Mutations in a minibinder against a Burkholderiaceae SH3b domain-containing protein

Target, an SH3b domain-containing protein from Burkholderiaceae (possibly a single domain of it): MSVAAQIVVAAQTAAANSVPIQRTVSDGPFTVVAGGLGSGETVTMQVQDASGNWQNVPSAIAPQLGSTVPALVMAYPGIFRFAKTATAAAVGVVLYSI

Starting binder, 94 residues: SSSEERFRRFLRFLEALSSGDVSLRNLSKEELREGARLAREGSLSLRVVRWDGHYVLIFEIVSRETGKALIVIFPASREKAERAQRRFDELAAQ

Structure prediction before any mutation:
């Protein structure tokens, strides 16, 4: 599979937010992966509202990435960012577009 | 790779359901069988949630071997979400 990969948070132990990532309907679904998250360590998908403020995507829709949910696929368009907590191991966040 | 091909087939199955196309005629027989098997086994589940005046389809697949889950999120209209839920339930029951 020829899949475009974009590192949106470089692998690191520090807490970090990705740059904003705009996804339109024509971009199609993306997969976000954060491998190596330990207990209590998360990556939260956030969406930008009309005022430019960042809101967590409701957990009922998109749980935080964690040790038991290391990936999710989002087909909903928007302007997103990924907020990583501090982590014991170096953890990065990678987007894949199909 | 064959794992990438399986993942792509799986996503096509979910996309077909999310579109509300209850016939699923754009899927190969293999895609339909594989998706239906996951639904029947209980490895794949579907939830429908309202968000900001829209419906969102949330598919979860859980590996029994690792306990890890993949979450797949699609937007839908009310009608498409209702069709998807009914078709999913039919596949899970067969």
């Amino acid at each position: 599979m020829s899949v475009a990969a974009q590192i949106v948070v470089a692998a690191q132990t520090a807490a970090a937010n990705s740059v904003p990532i705009q996804r339109t309907v024509s971009d199609g679904p993306f997969t976000v992966v954060a491998g190596g998250l330990g207990s209590g360590e998360t990556v939260t998908m956030q969406v930008q509202d009309a005022s430019g403020n960042w809101q967590n995507v409701p957990s009922a829709i998109a749980p935080q990435l964690g040790s038991t949910v290391p990936a999710l696929v989002m087909a909903y368009p928007g302007i997103f960012r990924f907020a990583k907590t501090a982590t014991a191991a170096a953890v990065g966040v990678v987007l894949y577009s199909i | 790779s064959s794992s990438e091909e399986r993942f792509r087939r799986f996503l096509r199955f979910l996309e077909a359901l999310s579109s509300g196309d209850v016939s699923l005629r754009n899927l190969s027989k293999e895609e339909l069988r594989e998706g239906a098997r996951l639904a029947r086994e209980g490895s794949l589940s579907l939830r429908v949630v309202r968000w900001d005046g829209h419906y969102v389809l949330i598919f979860e697949i859980v590996s029994r071997e690792t306990g890890k889950a993949l979450i797949v999120i699609f937007p839908a209209s009310r009608e498409k979400a209702e069709r998807a839920q009914r078709r999913f339930d039919e596949l899970a029951a067969q």

All structures and binding outcomes here were predicted, and none was measured by experiment.

Mutant 1. Phe7→Trp changed a residue in the binder's first helix that rested against target Ile98. Applied to the starting design, the first parent, it was predicted to disfavor binding. The tryptophan kept Ile98 and also reached target Val73, so the contacts did not explain the decline. Phe7 stayed.

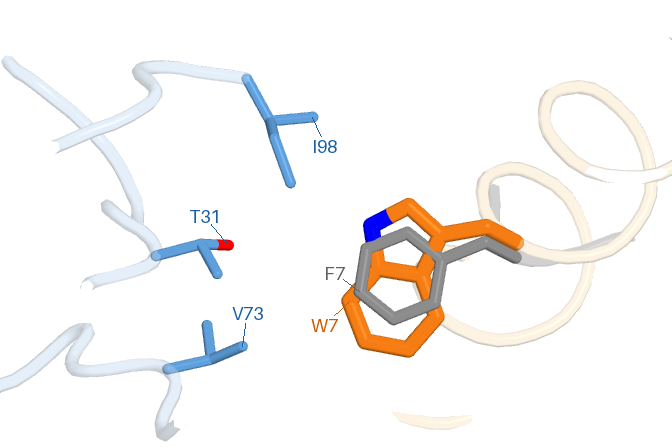
Phe7→Trp near target Thr31, Val73 and Ile98, with the old side chain in gray, the new one in orange and target residues in blue. Only one of the repeated predictions is pictured each time, with dashes for its possible hydrogen bonds; the text follows the consensus of the predictions, so the two can differ.

Mutant 2. Ile58→Met and Pro75→Leu were made together. Ile58, on the binder's second strand, lay against target Ile61, while Pro75, on the third, met target Ala75 and Tyr76. With both mutations, the binder appeared to bind much less tightly in the prediction. It could not be placed reliably on the target. Losing either compact, conformationally restricted residue may have loosened the fit, but their effects were not separable. Both mutations were dropped.

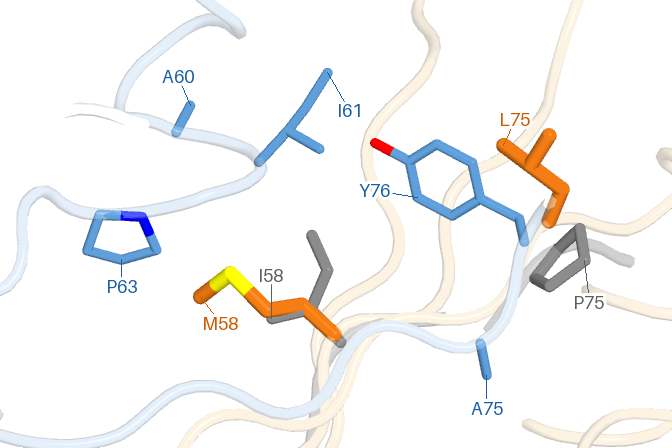
Ile58→Met and Pro75→Leu with target Ala60, Ile61, Pro63, Ala75 and Tyr76.

Mutant 3. Leu24→Phe altered a binder loop residue with no consistent target contact. This mutation was predicted to strengthen binding. The phenylalanine also stayed clear of the target, so any benefit was presumably indirect, perhaps through the binder's own packing. This mutant became the parent.

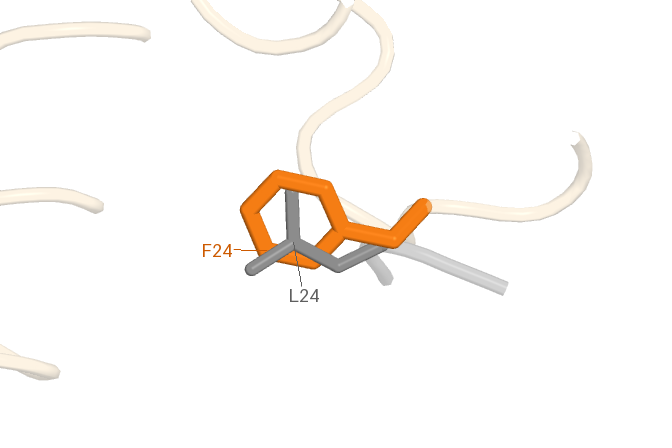
Leu24→Phe, with no target residue near enough to be drawn.

Mutant 4. Ile73→Val shortened a third-strand residue that touched target Ile61, Ala62 and Met74 and made backbone hydrogen bonds to target Val73 and Ala75. With the binder carrying it, computed affinity fell. Valine kept the hydrogen bonds but no longer reached Ala62, although binder Ile71 gained contact with target Leu72. The site probably needed isoleucine's particular shape to fill it, and Ile73 was retained.

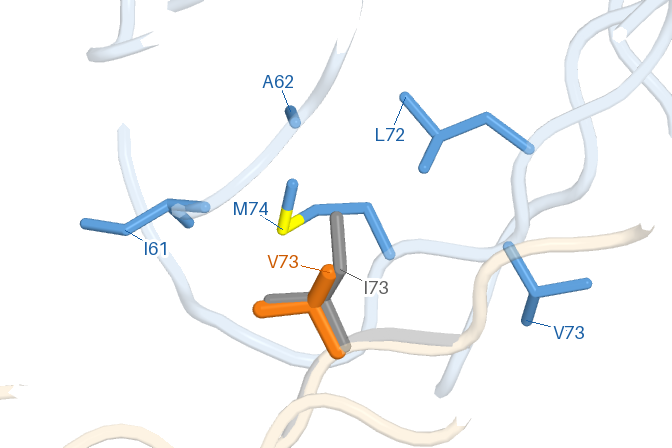
Ile73→Val among target Ile61, Ala62, Leu72, Val73 and Met74.

Mutant 5. Leu11→Pro and Val56→Ile were paired. Leu11, in the binder's first helix, grazed target Val73 and Ile98, and Val56, on the second strand, sat against target Tyr76. The prediction was of a far poorer binder than the parent. Ile56 still met Tyr76, whereas Pro11 had no lasting target contact. Proline lacks the backbone NH that a helix uses for hydrogen bonding, making it the likelier cause, though neither mutation was tested alone. Neither was kept.

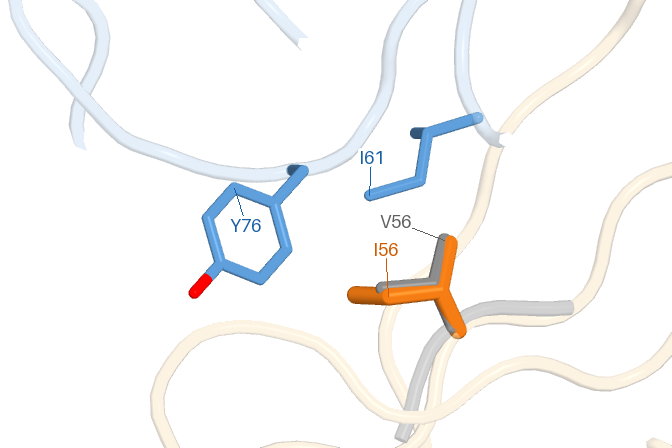
Val56→Ile beside target Ile61 and Tyr76.

Mutant 6. Asp52→Arg reversed the charge of a binder loop residue that had no regular contact with the target. The result was modelled as a tighter binder than the parent. Arginine brushed target Val47, Gln48 and Tyr76, and binder Leu11 settled against target Val73 and Ile98. The long, polar-tipped side chain may have bridged a gap that aspartate could not, subtly reseating the binder. This mutant became the parent.

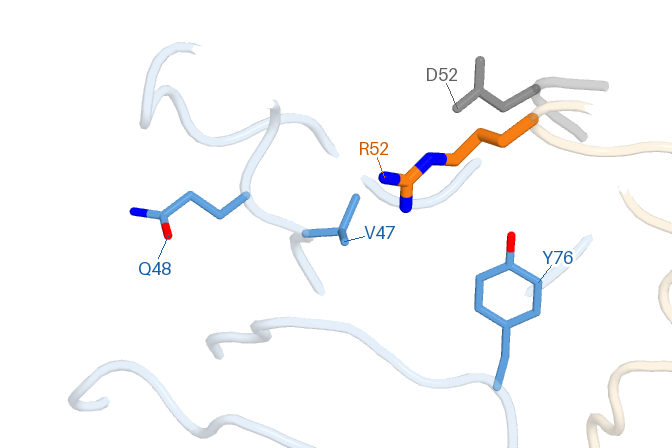
Asp52→Arg near target Val47, Gln48 and Tyr76.

Mutant 7. Trp51→Phe reduced a first-strand aromatic residue that nestled among target Val47, Val57, Pro58, Ile61 and Tyr76. Applied to the parent, it strongly disfavored predicted binding. No dependable binding arrangement emerged. The broad indole ring probably anchored the binder by spanning this hydrophobic patch, which a smaller side chain could not cover. Trp51 stayed.

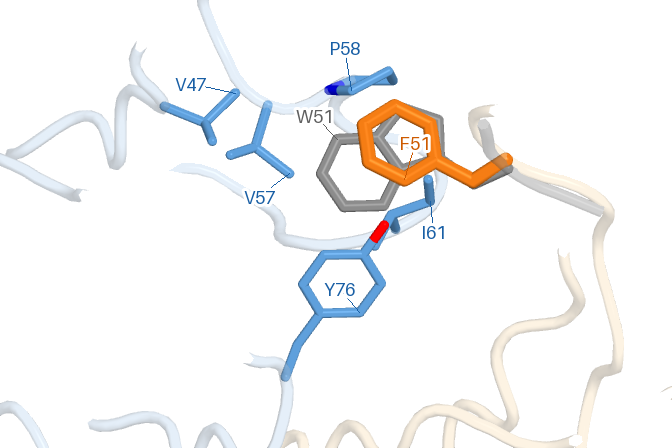
Trp51→Phe with target Val47, Val57, Pro58, Ile61 and Tyr76.

Mutant 8. Leu70→Lys and Pro75→Trp both changed the binder's third strand. Leu70 had contacted target Ala71, Leu72 and Val73, and Pro75 target Ala75 and Tyr76. With this pair, the binder was expected to bind much less tightly. Its position on the target was uncertain. Lysine may have brought charge to a nonpolar surface, or tryptophan may have been too large for proline's place. The pair was discarded.

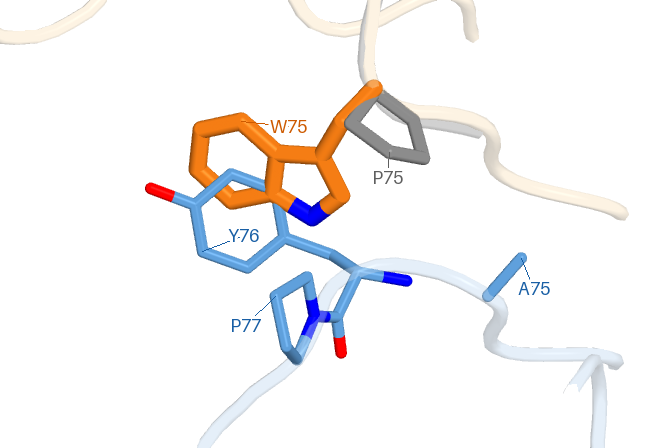
Pro75→Trp, overlaid on the parent's pose, with target Ala75, Tyr76 and Pro77.

Mutant 9. Arg52→Leu replaced the binder loop residue that lightly touched target Val47, Gln48 and Tyr76. The mutation greatly weakened modelled binding. Leucine only skimmed Tyr76, and binder Leu11 lost its hold on target Val73. This suggested that arginine's reach or charge mattered more than hydrophobicity here. Arg52 was retained.

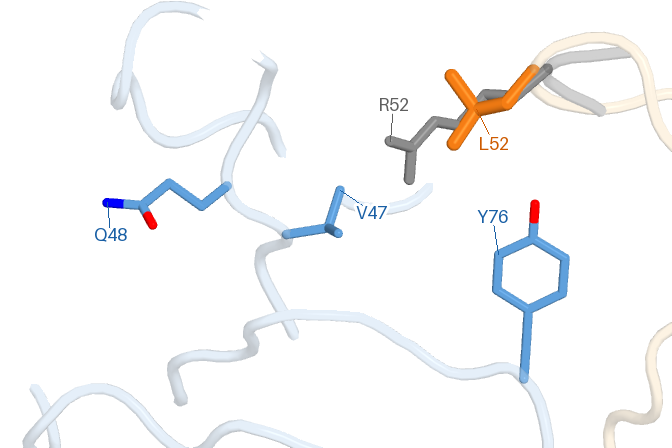
Arg52→Leu near target Val47, Gln48 and Tyr76.

Mutant 10. Ile58→Phe put an aromatic ring where the binder's second strand met target Ile61. With that ring in place, predicted affinity fell sharply. The model found no convincing placement for the binder. A wide, rigid side chain may have crowded the target loop around Ile61. Ile58 stayed.

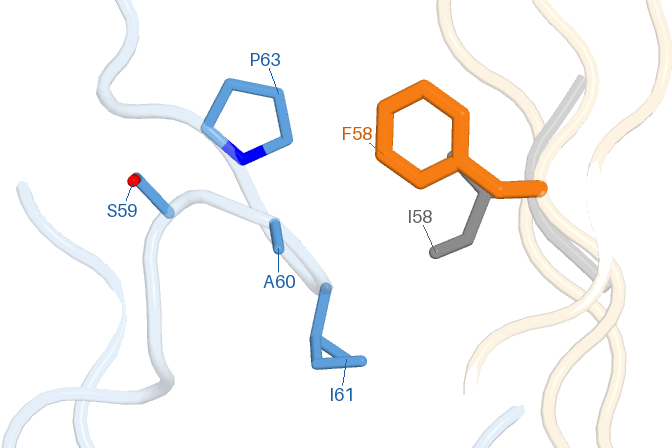
Ile58→Phe beside target Ser59, Ala60, Ile61 and Pro63.

Mutant 11. Glu4→Phe and Ile71→Val were combined. Glu4, in the binder's first helix, only grazed target Val3. Ile71, on the third strand, touched target Pro63 and made a backbone hydrogen bond with target Val73. The double mutant was predicted to be a better binder than the parent. Phe4 made firm contact with Val3, and Val71 kept the old interactions while adding target Leu72, though binder Lys68 lost contact with target Thr68. A better hydrophobic match at either site could have been responsible. Both mutations passed into the new parent.

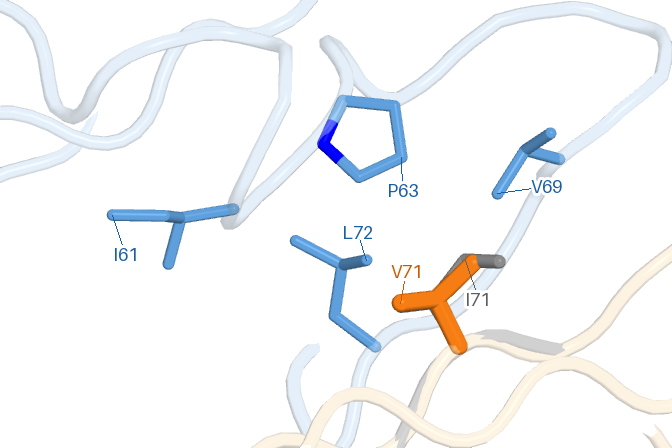
Ile71→Val with target Ile61, Pro63, Val69 and Leu72.

Mutant 12. Arg52→His and Val72→Glu were made together. Binder Arg52 had brushed target Val47, Gln48 and Tyr76, and Val72, on the third strand, lay against target Val73. The result was computed to be a much looser binder than the parent. His52 made no sustained target contact, and binder Leu11 again came away from Val73. Glu72 still met Val73, placing a carboxylate beside a nonpolar residue. Either that mismatch or histidine's shorter reach could have done the damage, and neither mutation was kept.

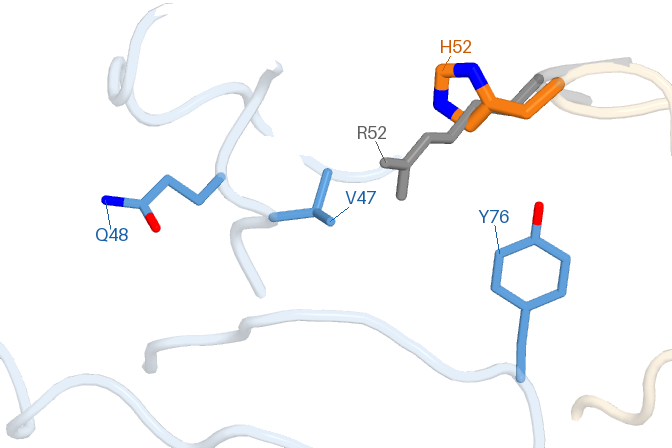
Arg52→His near target Val47, Gln48 and Tyr76.

Mutant 13. Ile58→Trp enlarged the binder residue that rested on target Ile61. Applied to the parent, it was predicted to disfavor binding heavily. The tryptophan met target Pro63 instead. Binder Ile73 lost target Ile61 and Ala62, and binder Leu11 lost target Val73. The bulky ring seemed to have pried the neighboring contacts apart, and Ile58 remained.

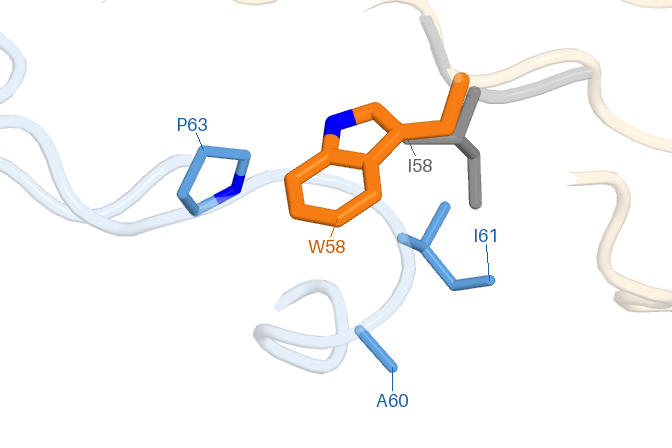
Ile58→Trp beside target Ala60, Ile61 and Pro63.

Mutant 14. Ile73→Leu moved the branch point of the binder side chain lodged among target Ile61, Ala62 and Met74. With leucine, the modelled binder appeared to bind far less tightly. The backbone hydrogen bonds survived, but the side chain traded target Ile61 for Leu72. Binder Val56 shifted from target Tyr76 to Ile61, binder Leu70 shifted from target Leu72 to Val73, and binder Leu11 lost Val73. Since volume was unchanged, shape was the likely issue. Ile73 stayed.

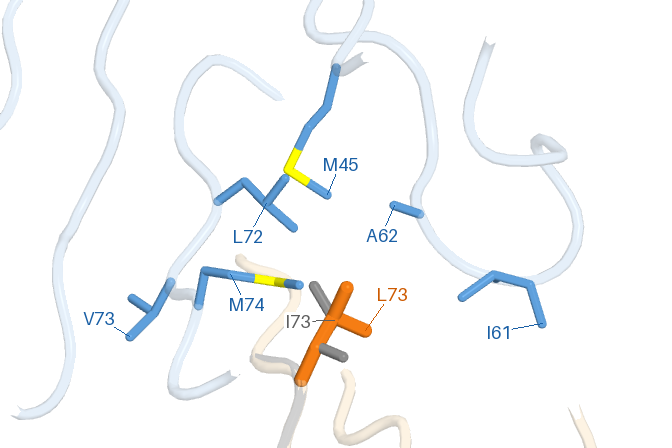
Ile73→Leu among target Met45, Ile61, Ala62, Leu72, Val73 and Met74.

Mutant 15. Trp51→Met and Ile73→Trp changed two central binder residues. Trp51 had covered target Val47, Val57, Pro58, Ile61 and Tyr76, while Ile73 had met target Ile61, Ala62 and Met74. Together they weakened predicted binding severely. No trustworthy complex was obtained. Methionine probably underfilled one site and tryptophan overfilled the other, though their shares could not be told apart. The parent was unchanged.

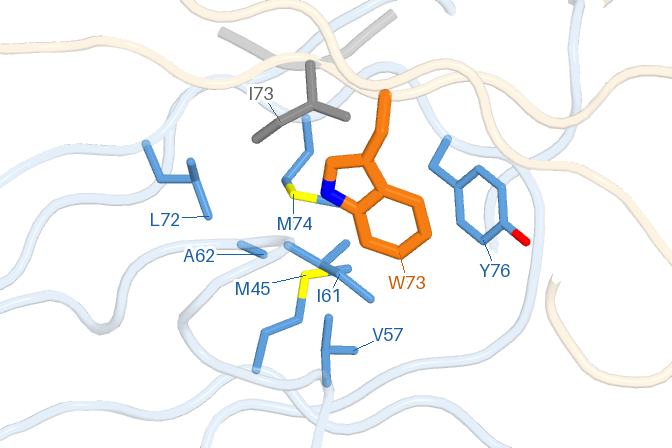
Ile73→Trp with target Met45, Val57, Ile61, Ala62, Leu72, Met74 and Tyr76.

Mutant 16. Ile58→Arg introduced a charge at the binder position facing target Ile61. With the binder carrying it, expected affinity held about steady. Arginine kept the Ile61 contact and hydrogen-bonded to the backbone of target Ala60 and Ile61. Binder Leu70 gained target Val73, but binder Arg47 lost its own bond to Ala60. The slender, flexible side chain apparently fitted where rings had not, while largely taking over Arg47's role. The parent kept Ile58.

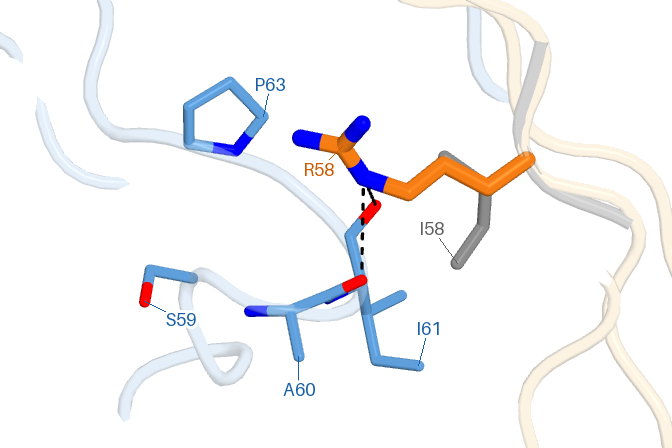
Ile58→Arg beside target Ser59, Ala60, Ile61 and Pro63.

Mutant 17. Arg8→Trp replaced a residue in the binder's first helix that made only glancing contact with target Met1. The prediction was of a poorer binder than the parent. Tryptophan lay against target Met1, Val3 and Ile98, so the contacts gave no clear reason for the loss. Arg8 stayed.

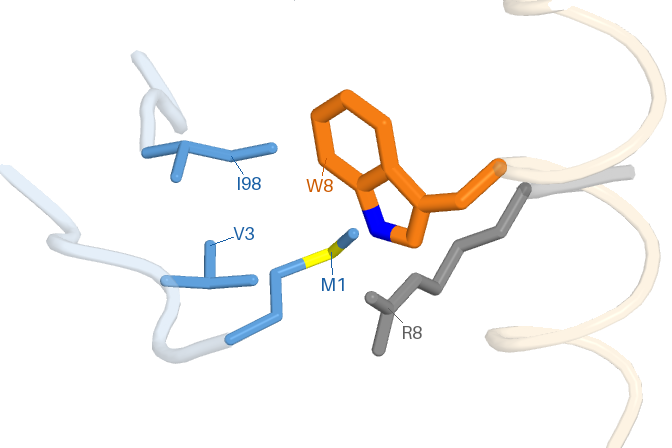
Arg8→Trp near target Met1, Val3 and Ile98.

The best design overall was mutant 11, which carried Glu4→Phe, Leu24→Phe, Asp52→Arg and Ile71→Val. It was predicted to bind far better than the starting design, with a confidently modelled interface.

Final binder: SSSFERFRRFLRFLEALSSGDVSFRNLSKEELREGARLAREGSLSLRVVRWRGHYVLIFEIVSRETGKALVVIFPASREKAERAQRRFDELAAQ

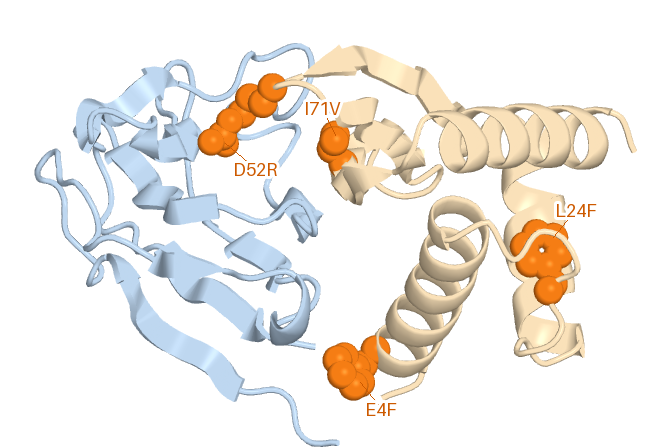
The final complex, with the target in pale blue, the binder in pale orange and the side chains that differ from the start as orange spheres.

Against this target, the predictions favored a binder strand that paired through backbone hydrogen bonds with target Thr68, Val73 and Ala75 and presented closely fitted nonpolar side chains. On that strand, binder position 73 needed isoleucine against target Ile61, Ala62 and Met74, since both valine and leucine fared worse. Binder Leu70, Val72 and Pro75 were best left alone, though they were changed only in double mutants. Beside the strand, binder position 51 called for tryptophan across the patch formed by target Val47, Val57, Pro58, Ile61 and Tyr76. Binder position 58 accepted isoleucine or arginine next to target Ile61, and position 52 did best with arginine reaching toward target Gln48.

Toward the edges, the predictions favored hydrophobic helix residues, with binder Phe7 and Leu11 near target Val73 and Ile98. Binder Phe4 against target Val3 helped as a pair with Val71, and Phe24 helped without touching the target. The changes to avoid were a smaller residue at binder position 51, aromatic rings at 58, tryptophan at 7 or 8, and probably proline within the helix or charge at 70 and 72. Added contact alone did not ensure better predicted binding.